The site on this target, a putative virion structural protein, poses a mixed chemical problem. It presents a strand whose backbone can accept a hydrogen-bonding partner, a group of aliphatic side chains, and a scattering of charged residues, many of them acidic. A binder has to cover the greasy part without stranding the polar groups around it. The binder here is a nanobody of 125 residues. All structures and binding effects that follow are predicted by computation, and none is measured.

Target sequence: MSFTSKQNLLKLINEENKISPPLTFDDVDIGLPEVVSVDGRDSEVVLTSKMRGDEGTQVIVDYHRRPLEDYLKGDVVFGDEDVQTTHDLLAAINERFNLSILPEDIEDNPIDGQTHTVVAVETSHEW

Starting nanobody: QVQLVESGGGSVQAGGSLRLSCAASGRGASIYDIAWFRQAPGKERENVAVIVFLLDETYYAESVKGRFTISRDNAKNTVYLQMNSLKPEDTAVYYCAAVLVRRNGEHITFTVDYWGQGTQVTVSS

The two are predicted to dock like this:
Amino acid sequence: MSFTSKQNLLKLINEENKISPPLTFDDVDIGLPEVVSVDGRDSEVVLTSKMRGDEGTQVIVDYHRRPLEDYLKGDVVFGDEDVQTTHDLLAAINERFNLSILPEDIEDNPIDGQTHTVVAVETSHEW
Amino acid sequence: QVQLVESGGGSVQAGGSLRLSCAASGRGASIYDIAWFRQAPGKERENVAVIVFLLDETYYAESVKGRFTISRDNAKNTVYLQMNSLKPEDTAVYYCAAVLVRRNGEHITFTVDYWGQGTQVTVSS
């Protein structure tokens, strides 16, 4: 089973901050990521509490997203199937590189028939 | 508009204790964590303690660790600074502040959006 990039970010936050018991999406909402440059971190999100007695309190968390170019090294060979956009390639990309990228993590661009660039969307929490 | 009201300041002899209170109110107050700052005459305002509600974490300046405790009321509109074993160098105006906390690994920083009016603490020899 693949986890969403938002779920993977919450897991990272729990682990890196040693939060016990771990926060769940019943406890917090995670806002959209923004690009930053803070102590070598490239991304930040706002956590907002949903916990009774604590609703609305916020913490800003800085982290690294996983740059696609570091993970997508090498050629992807796709078969005879009708492939028109980069979303059509996701199954092949995930299998080739042992990843779990979801359609919501990348832009859906036309394939030009030679070289294809896979571009993470700014709203992807992990990528 | 967030409003912060400090109370509990006063004069005490060295070795004594005081408890400061900070009541936060107003639209948007719930998004902020609370910090205490102090400013002695002729010195820069310095952070004394921070309570980060969502992470259930507290942070202290080295000069007050083990002597001061920041906490909040279970009713959650009031934050306290318990100051024990007070020294003359703790003499300052103490400010409650509404802060947005940024966490980067083991380090925190924060931005102050609102200040209280301050309360005087005087510790005599």

Numbering runs sequentially along each chain and follows no antibody convention. Replacements always refer to the binder, and each design is compared with the incumbent, the best so far.

In the starting model, binder S30 and I31 in CDR1 pair their backbone with target T57 and Q58, while V101 and R103 in CDR3 do so with target I60 and D62. In CDR2, F53 rests on target T57, and L54 and L55 cover the aliphatic patch. Binder R102 forms salt bridges with target E44 and D62, and framework R72 forms one with target D54.

Binding-wise, the I31T variant is predicted to be severely impaired. Binder I31 lies against target Q58 as well as bonding to its backbone. Threonine keeps the branched shape but offers less nonpolar surface, which may matter in this starting context. The variant has no reliable pose, so the cause stays uncertain, and the start remains the incumbent.

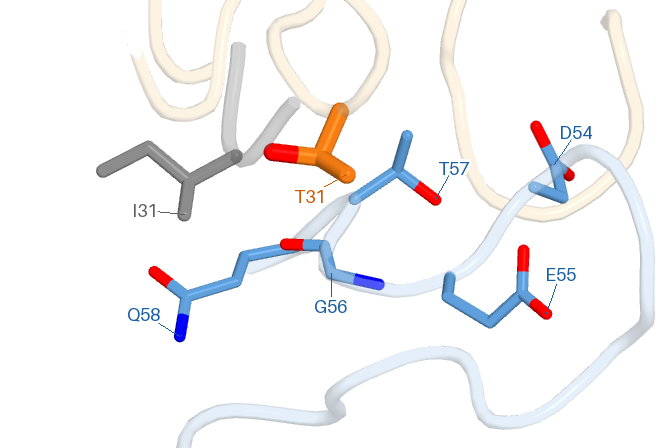
I31T laid onto the earlier pose near target T57 and Q58, with the old side chain gray, the new one orange and target residues blue. Here and below, any dashes link polar atoms that lie close in one sampled model; a bond that most other predictions lack is treated as absent in the text.

Checked in silico, L55V with E106Q looks like a downgrade. Binder L55 reaches target I19 and V59, and E106 in CDR3 forms a salt bridge with target K18. Valine shortens the reach and glutamine removes the charge. Either could be responsible, and the model cannot place this design with confidence. Neither replacement is kept.

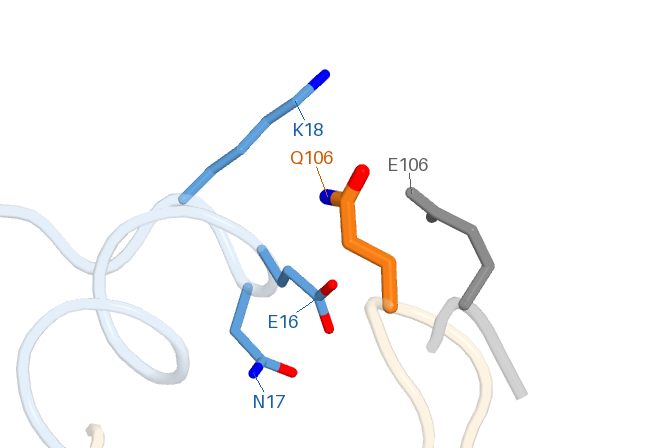
E106Q beside target E16, N17 and K18.

Here is the call for I31N with L55V: predicted binding is far down. Asparagine puts a polar amide where isoleucine meets target Q58, and valine again trims the side chain facing target I19 and V59. No dependable pose emerges. L55V is common to this setback and the previous one, which makes it suspect without isolating it.

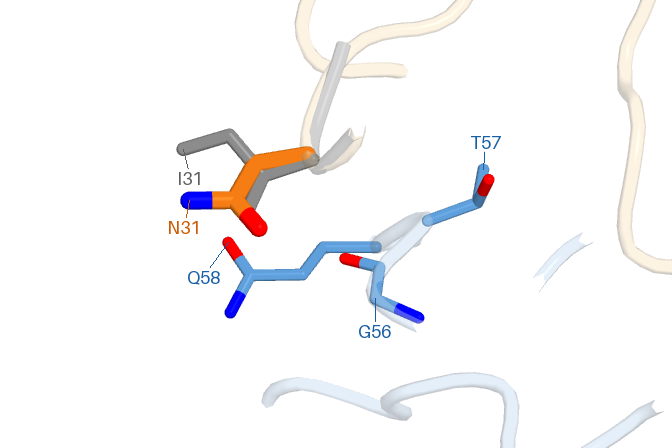
I31N beside target G56, T57 and Q58.

As for S30N with N104T, the binder ends up binding better in the model. Binder N30 keeps the backbone pairing with target T57 and adds a hydrogen bond to the backbone of target E55. In CDR3, N104 hydrogen-bonds to target D39 and R41, whereas T104 packs against them and hydrogen-bonds to target D62. Binder L54 also picks up target M51. The gain could come from either loop, and both replacements enter the incumbent.

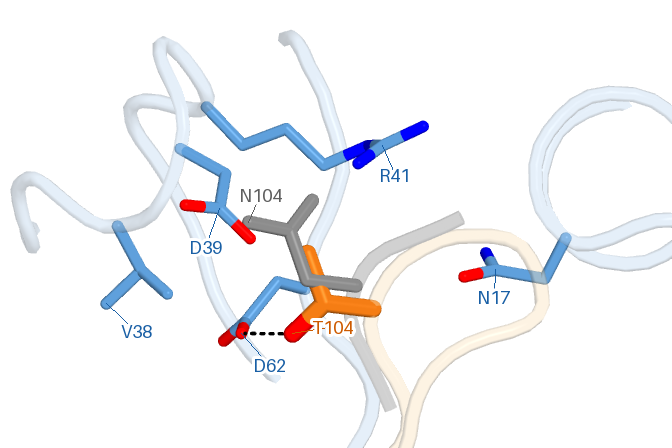
N104T among target V38, D39, R41 and D62.

Due to V52Y with F53S, the computed interaction is badly undermined. In CDR2, V52 only grazes target V59, while the F53 ring lies on target T57. The design adds bulk at the first position and strips it from the second, plausibly upsetting the loop that presents L54 and L55. No trustworthy pose is available to test that idea, and the pair is dropped.

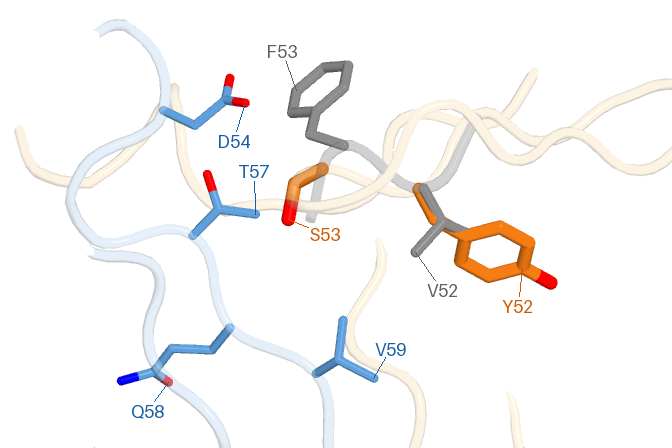
V52Y and F53S laid onto the earlier pose near target D54, T57, Q58 and V59.

Binding-wise, the variant with I31T and R103K is predicted to be improved. Binder T31 keeps the backbone bond to target Q58 but loses the packing. K103 rests on target N17 where arginine bonded to its backbone, and it keeps the main-chain bond to target I60 while losing that to D62. Binder L54 gains target L23. These contacts do not obviously add up to a gain. I31T alone fared very badly in the starting design, so its effect apparently depends on K103 or on the replacements at 30 and 104. This design becomes the incumbent.

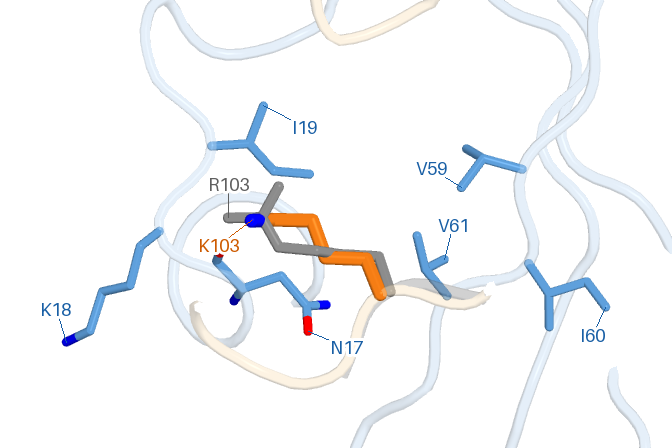
R103K near target N17, K18, I19 and I60.

Checked in silico, L100R looks like an upgrade. Neither leucine nor arginine at this CDR3 position holds a lasting contact with the target, yet binder L54 gains packing on target Q58, and L55 on target V59. The benefit is presumably indirect, perhaps through loop shape or a more positive charge near an acidic target. R100 is carried forward.

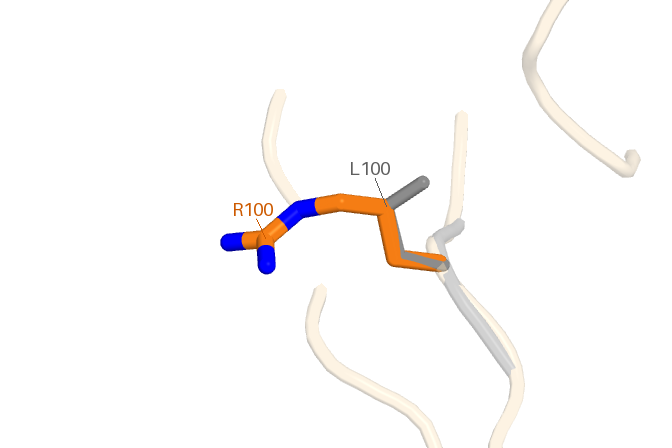
L100R, with no target residue close enough to be drawn.

Here is the call for V101W: predicted binding is sharply down. Binder V101 sits against target V59 and pairs its backbone with target I60. The variant cannot be placed reliably, and a likely reason is that an indole is too large to fit where the two backbones approach. Valine stays.

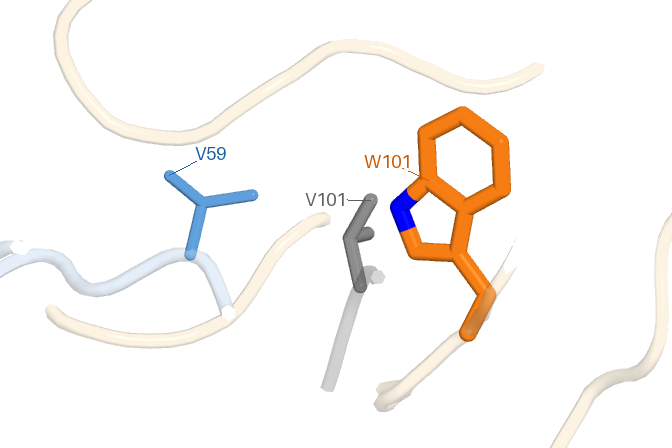
V101W laid onto the earlier pose beside target V59.

As for T31K with V101T, the binder is expected to bind about as well as before. K31 keeps the backbone bond to target Q58 and adds packing on it. T101, nearly the same shape as valine, keeps the bond to target I60 but loses the packing on target V59. A gain and a loss may cancel, or both may be minor. The incumbent stands.

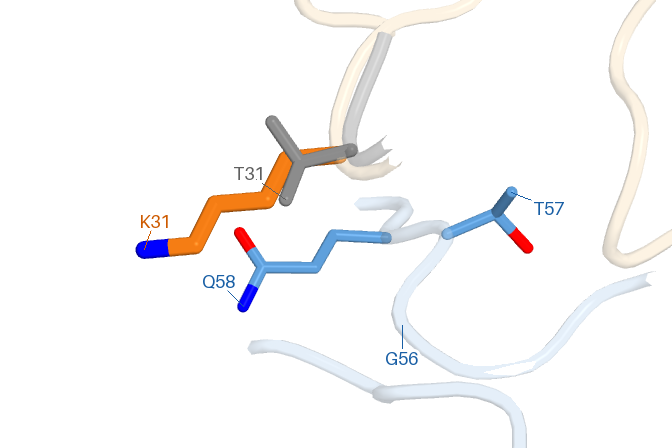
T31K beside target G56, T57 and Q58.

Due to F53K with R102N, the modelled interaction is greatly weakened. Lysine takes the place of the ring on target T57. Binder R102 lies along target V38 and I60 and ends in salt bridges to target E44 and D62, a job for which asparagine has neither the length nor the charge. With no credible pose, the blame cannot be divided, and both are discarded.

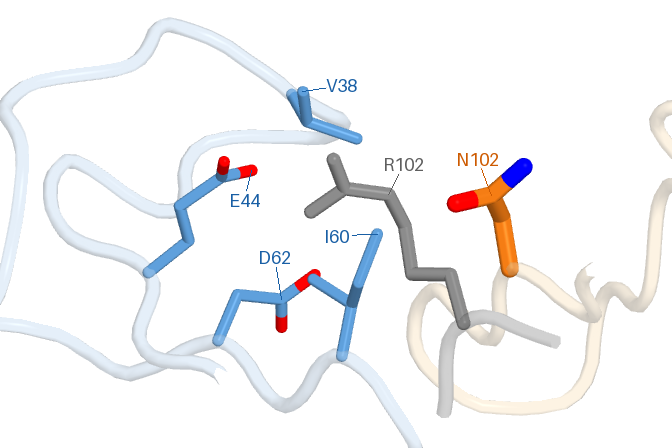
R102N laid onto the earlier pose among target V38, E44, I60 and D62.

Binding-wise, the variant with L55Y and R102L is predicted to be heavily impaired. Tyrosine may crowd the space that binder L55 fills against target I19 and V59. Leucine at 102 could still offer a nonpolar surface but cannot pair with target E44 or D62. Both readings are inferences, since the pose is unresolved. The incumbent is unchanged.

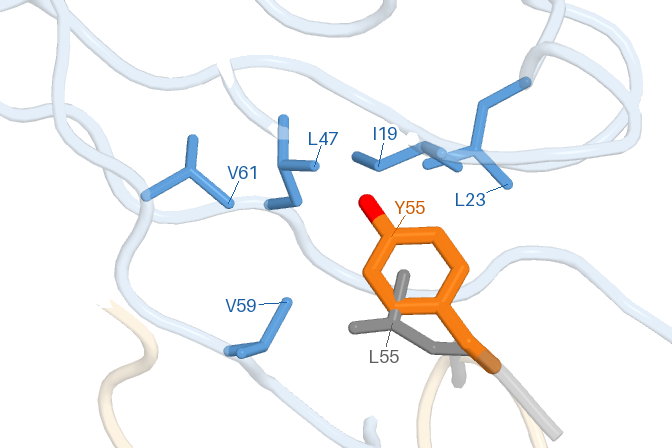
L55Y laid onto the earlier pose near target I19, L23, L47, V59 and V61.

Checked in silico, N30K with D33S looks like an upgrade. In the incumbent, binder N30 bonds to the backbone of target E55, whereas K30 pairs through its own backbone with target T57. Position 33, also in CDR1, stays marginal, brushing target Q58 as aspartate and T57 as serine. Binder T31 now packs on target Q58, and L54 on target T57. Both replacements make the loop more positive, which may suit the nearby target D54 and E55, though neither forms a salt bridge. The pair joins the incumbent.

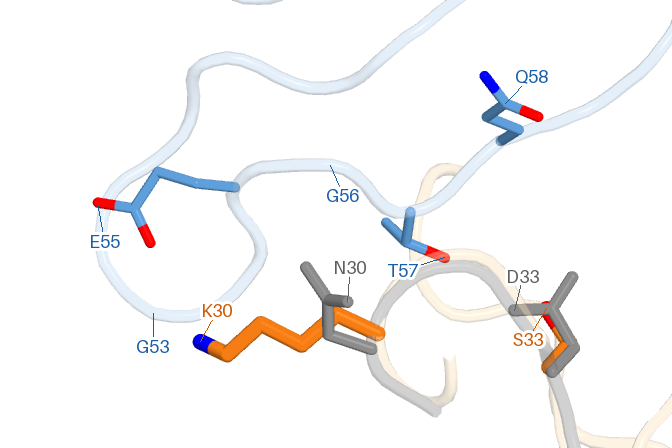
N30K and D33S near target E55, G56, T57 and Q58.

Here is the call for T104R with E106Y: predicted binding is down. Binder T104 packs on target R41 and D62 and hydrogen-bonds to the latter. R104 makes a salt bridge to target D62 and leans on target V38, but binder R102 loses its own contact with V38, so the two arginines may compete. Y106 rests on target K18 as glutamate does, without the complementary charge. Neither is retained.

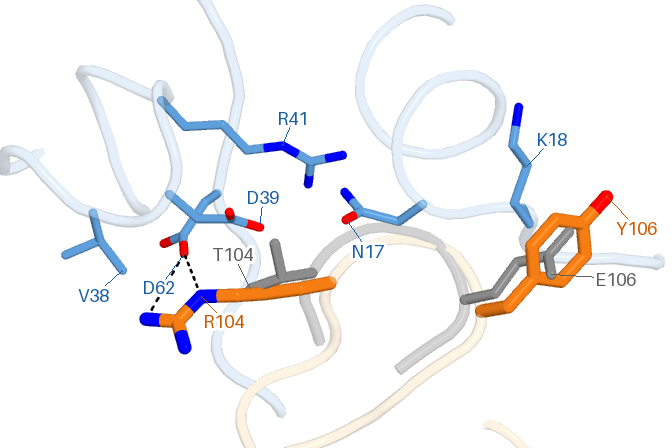
T104R and E106Y near target K18, V38, R41 and D62.

As for S33R with F53M, the binder ends up binding far worse in the model. Unlike the peripheral serine, R33 forms a salt bridge with target D54 and both packs on and hydrogen-bonds to target T57. M53 lies on target D54 instead of T57, and framework N74 gains target G53. Meanwhile binder L54 loses target T48, T57 and Q58. The new polar contacts seem to come at the expense of that leucine's seating, and the design is set aside.

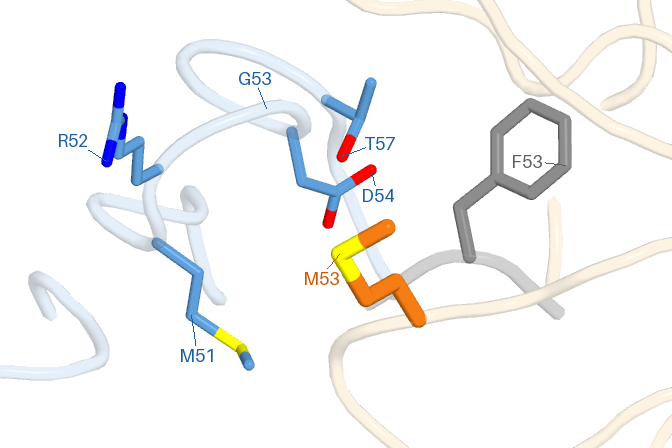
F53M near target M51, R52, G53, D54 and T57.

Due to F53N with G105H, the computed interaction is severely undermined. Asparagine removes the ring from target T57. Binder G105 in CDR3 bonds through its backbone to target N17, and histidine may not tolerate a loop geometry that glycine allows. The model finds no convincing pose to tell these apart, and the incumbent holds.

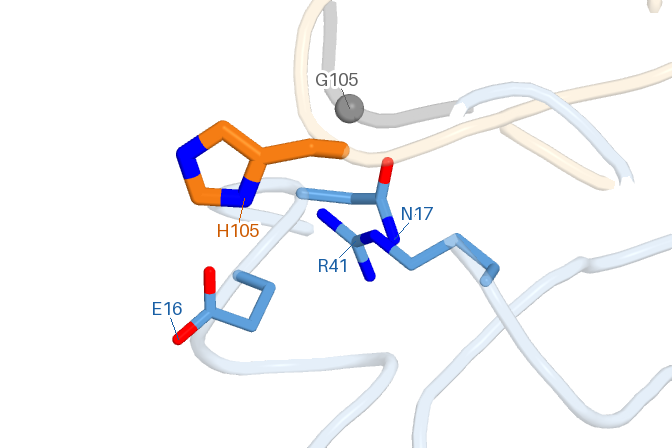
G105H near target E16, N17 and R41.

Binding-wise, the variant with V101N and K103N is predicted to be greatly impaired. Both binder positions pair their backbone with target I60, and K103 also lies on target N17. Asparagine favors extended strands less than valine does and is shorter than lysine, so the pairing may loosen. The pose is too uncertain to confirm this, and neither replacement is kept.

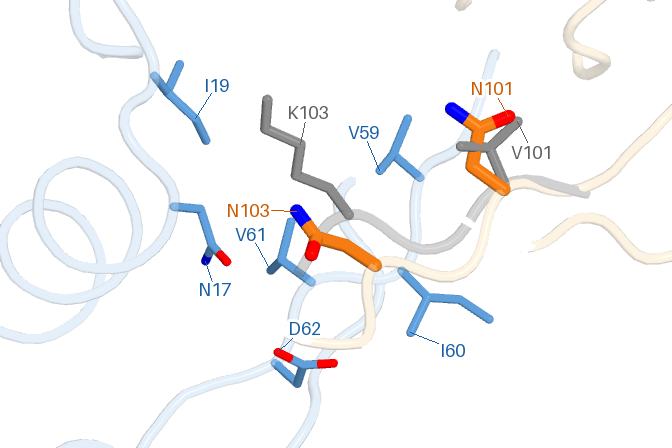
V101N and K103N laid onto the earlier pose near target N17, V59, I60 and D62.

Checked in silico, S33N with V101L looks like a downgrade. Binder N33 gains a hydrogen bond to the backbone of target Q58, and L101 packs on target V59 while keeping the bond to I60. Binder L54 gains target M51, and L55 gains target L23, but L54 again loses target T48, T57 and Q58. That shift may be the cost, though it cannot be assigned to either replacement alone. Both are dropped.

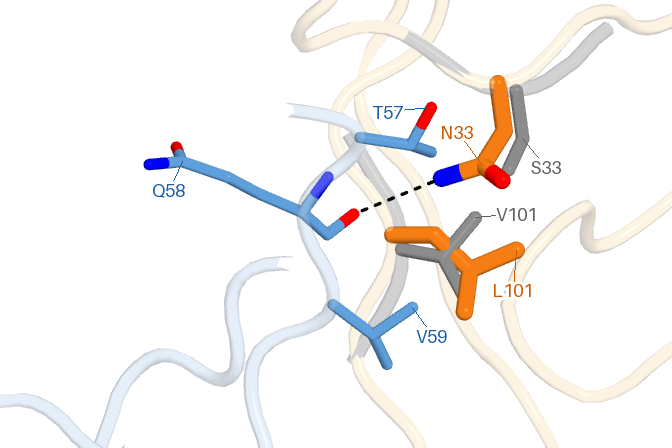
V101L and S33N beside target T57, Q58 and V59.

The best design overall is the incumbent established by N30K with D33S. Relative to the start it carries S30K, I31T, D33S, L100R, R103K and N104T, and it is predicted to bind far better, with a confidently modelled interface.

Final nanobody: QVQLVESGGGSVQAGGSLRLSCAASGRGAKTYSIAWFRQAPGKERENVAVIVFLLDETYYAESVKGRFTISRDNAKNTVYLQMNSLKPEDTAVYYCAAVRVRKTGEHITFTVDYWGQGTQVTVSS

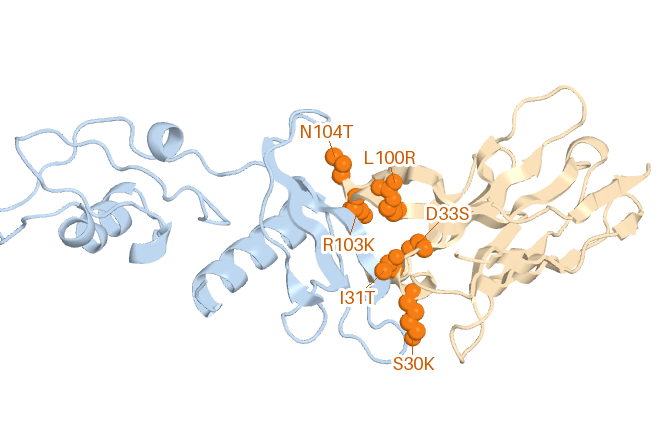
The whole final complex, with the target pale blue, the binder pale orange and side chains that differ from the start as orange spheres.

The predictions favor a binder that pairs its backbone with the target strand, using positions 30 and 31 against target T57 and Q58, and 101 and 103 against target I60. Between these, binder L54 should spread over target L23, V28, L47, T48, S49 and T57 through V59, with L55 on target I19 and V59 and the F53 ring on target T57. Position 101 suits a compact branched side chain, valine or perhaps threonine. The acidic rim is met by long cations, with binder R102 at target E44 and D62 and framework R72 and K76 at target D54. The favored CDR3 continues with lysine at 103, a small hydroxyl at 104, glycine at 105 and glutamate at 106 beside target K18. Arginine helps at 100 without touching the target.

The predictions argue against great bulk at 101 and against enlarging serine 33 in ways that may unseat L54. Every design replacing F53, L55 or R102 fares worse, although each also carries a second replacement. An added salt bridge or hydrogen bond is not enough to improve predicted binding when existing packing is lost with it.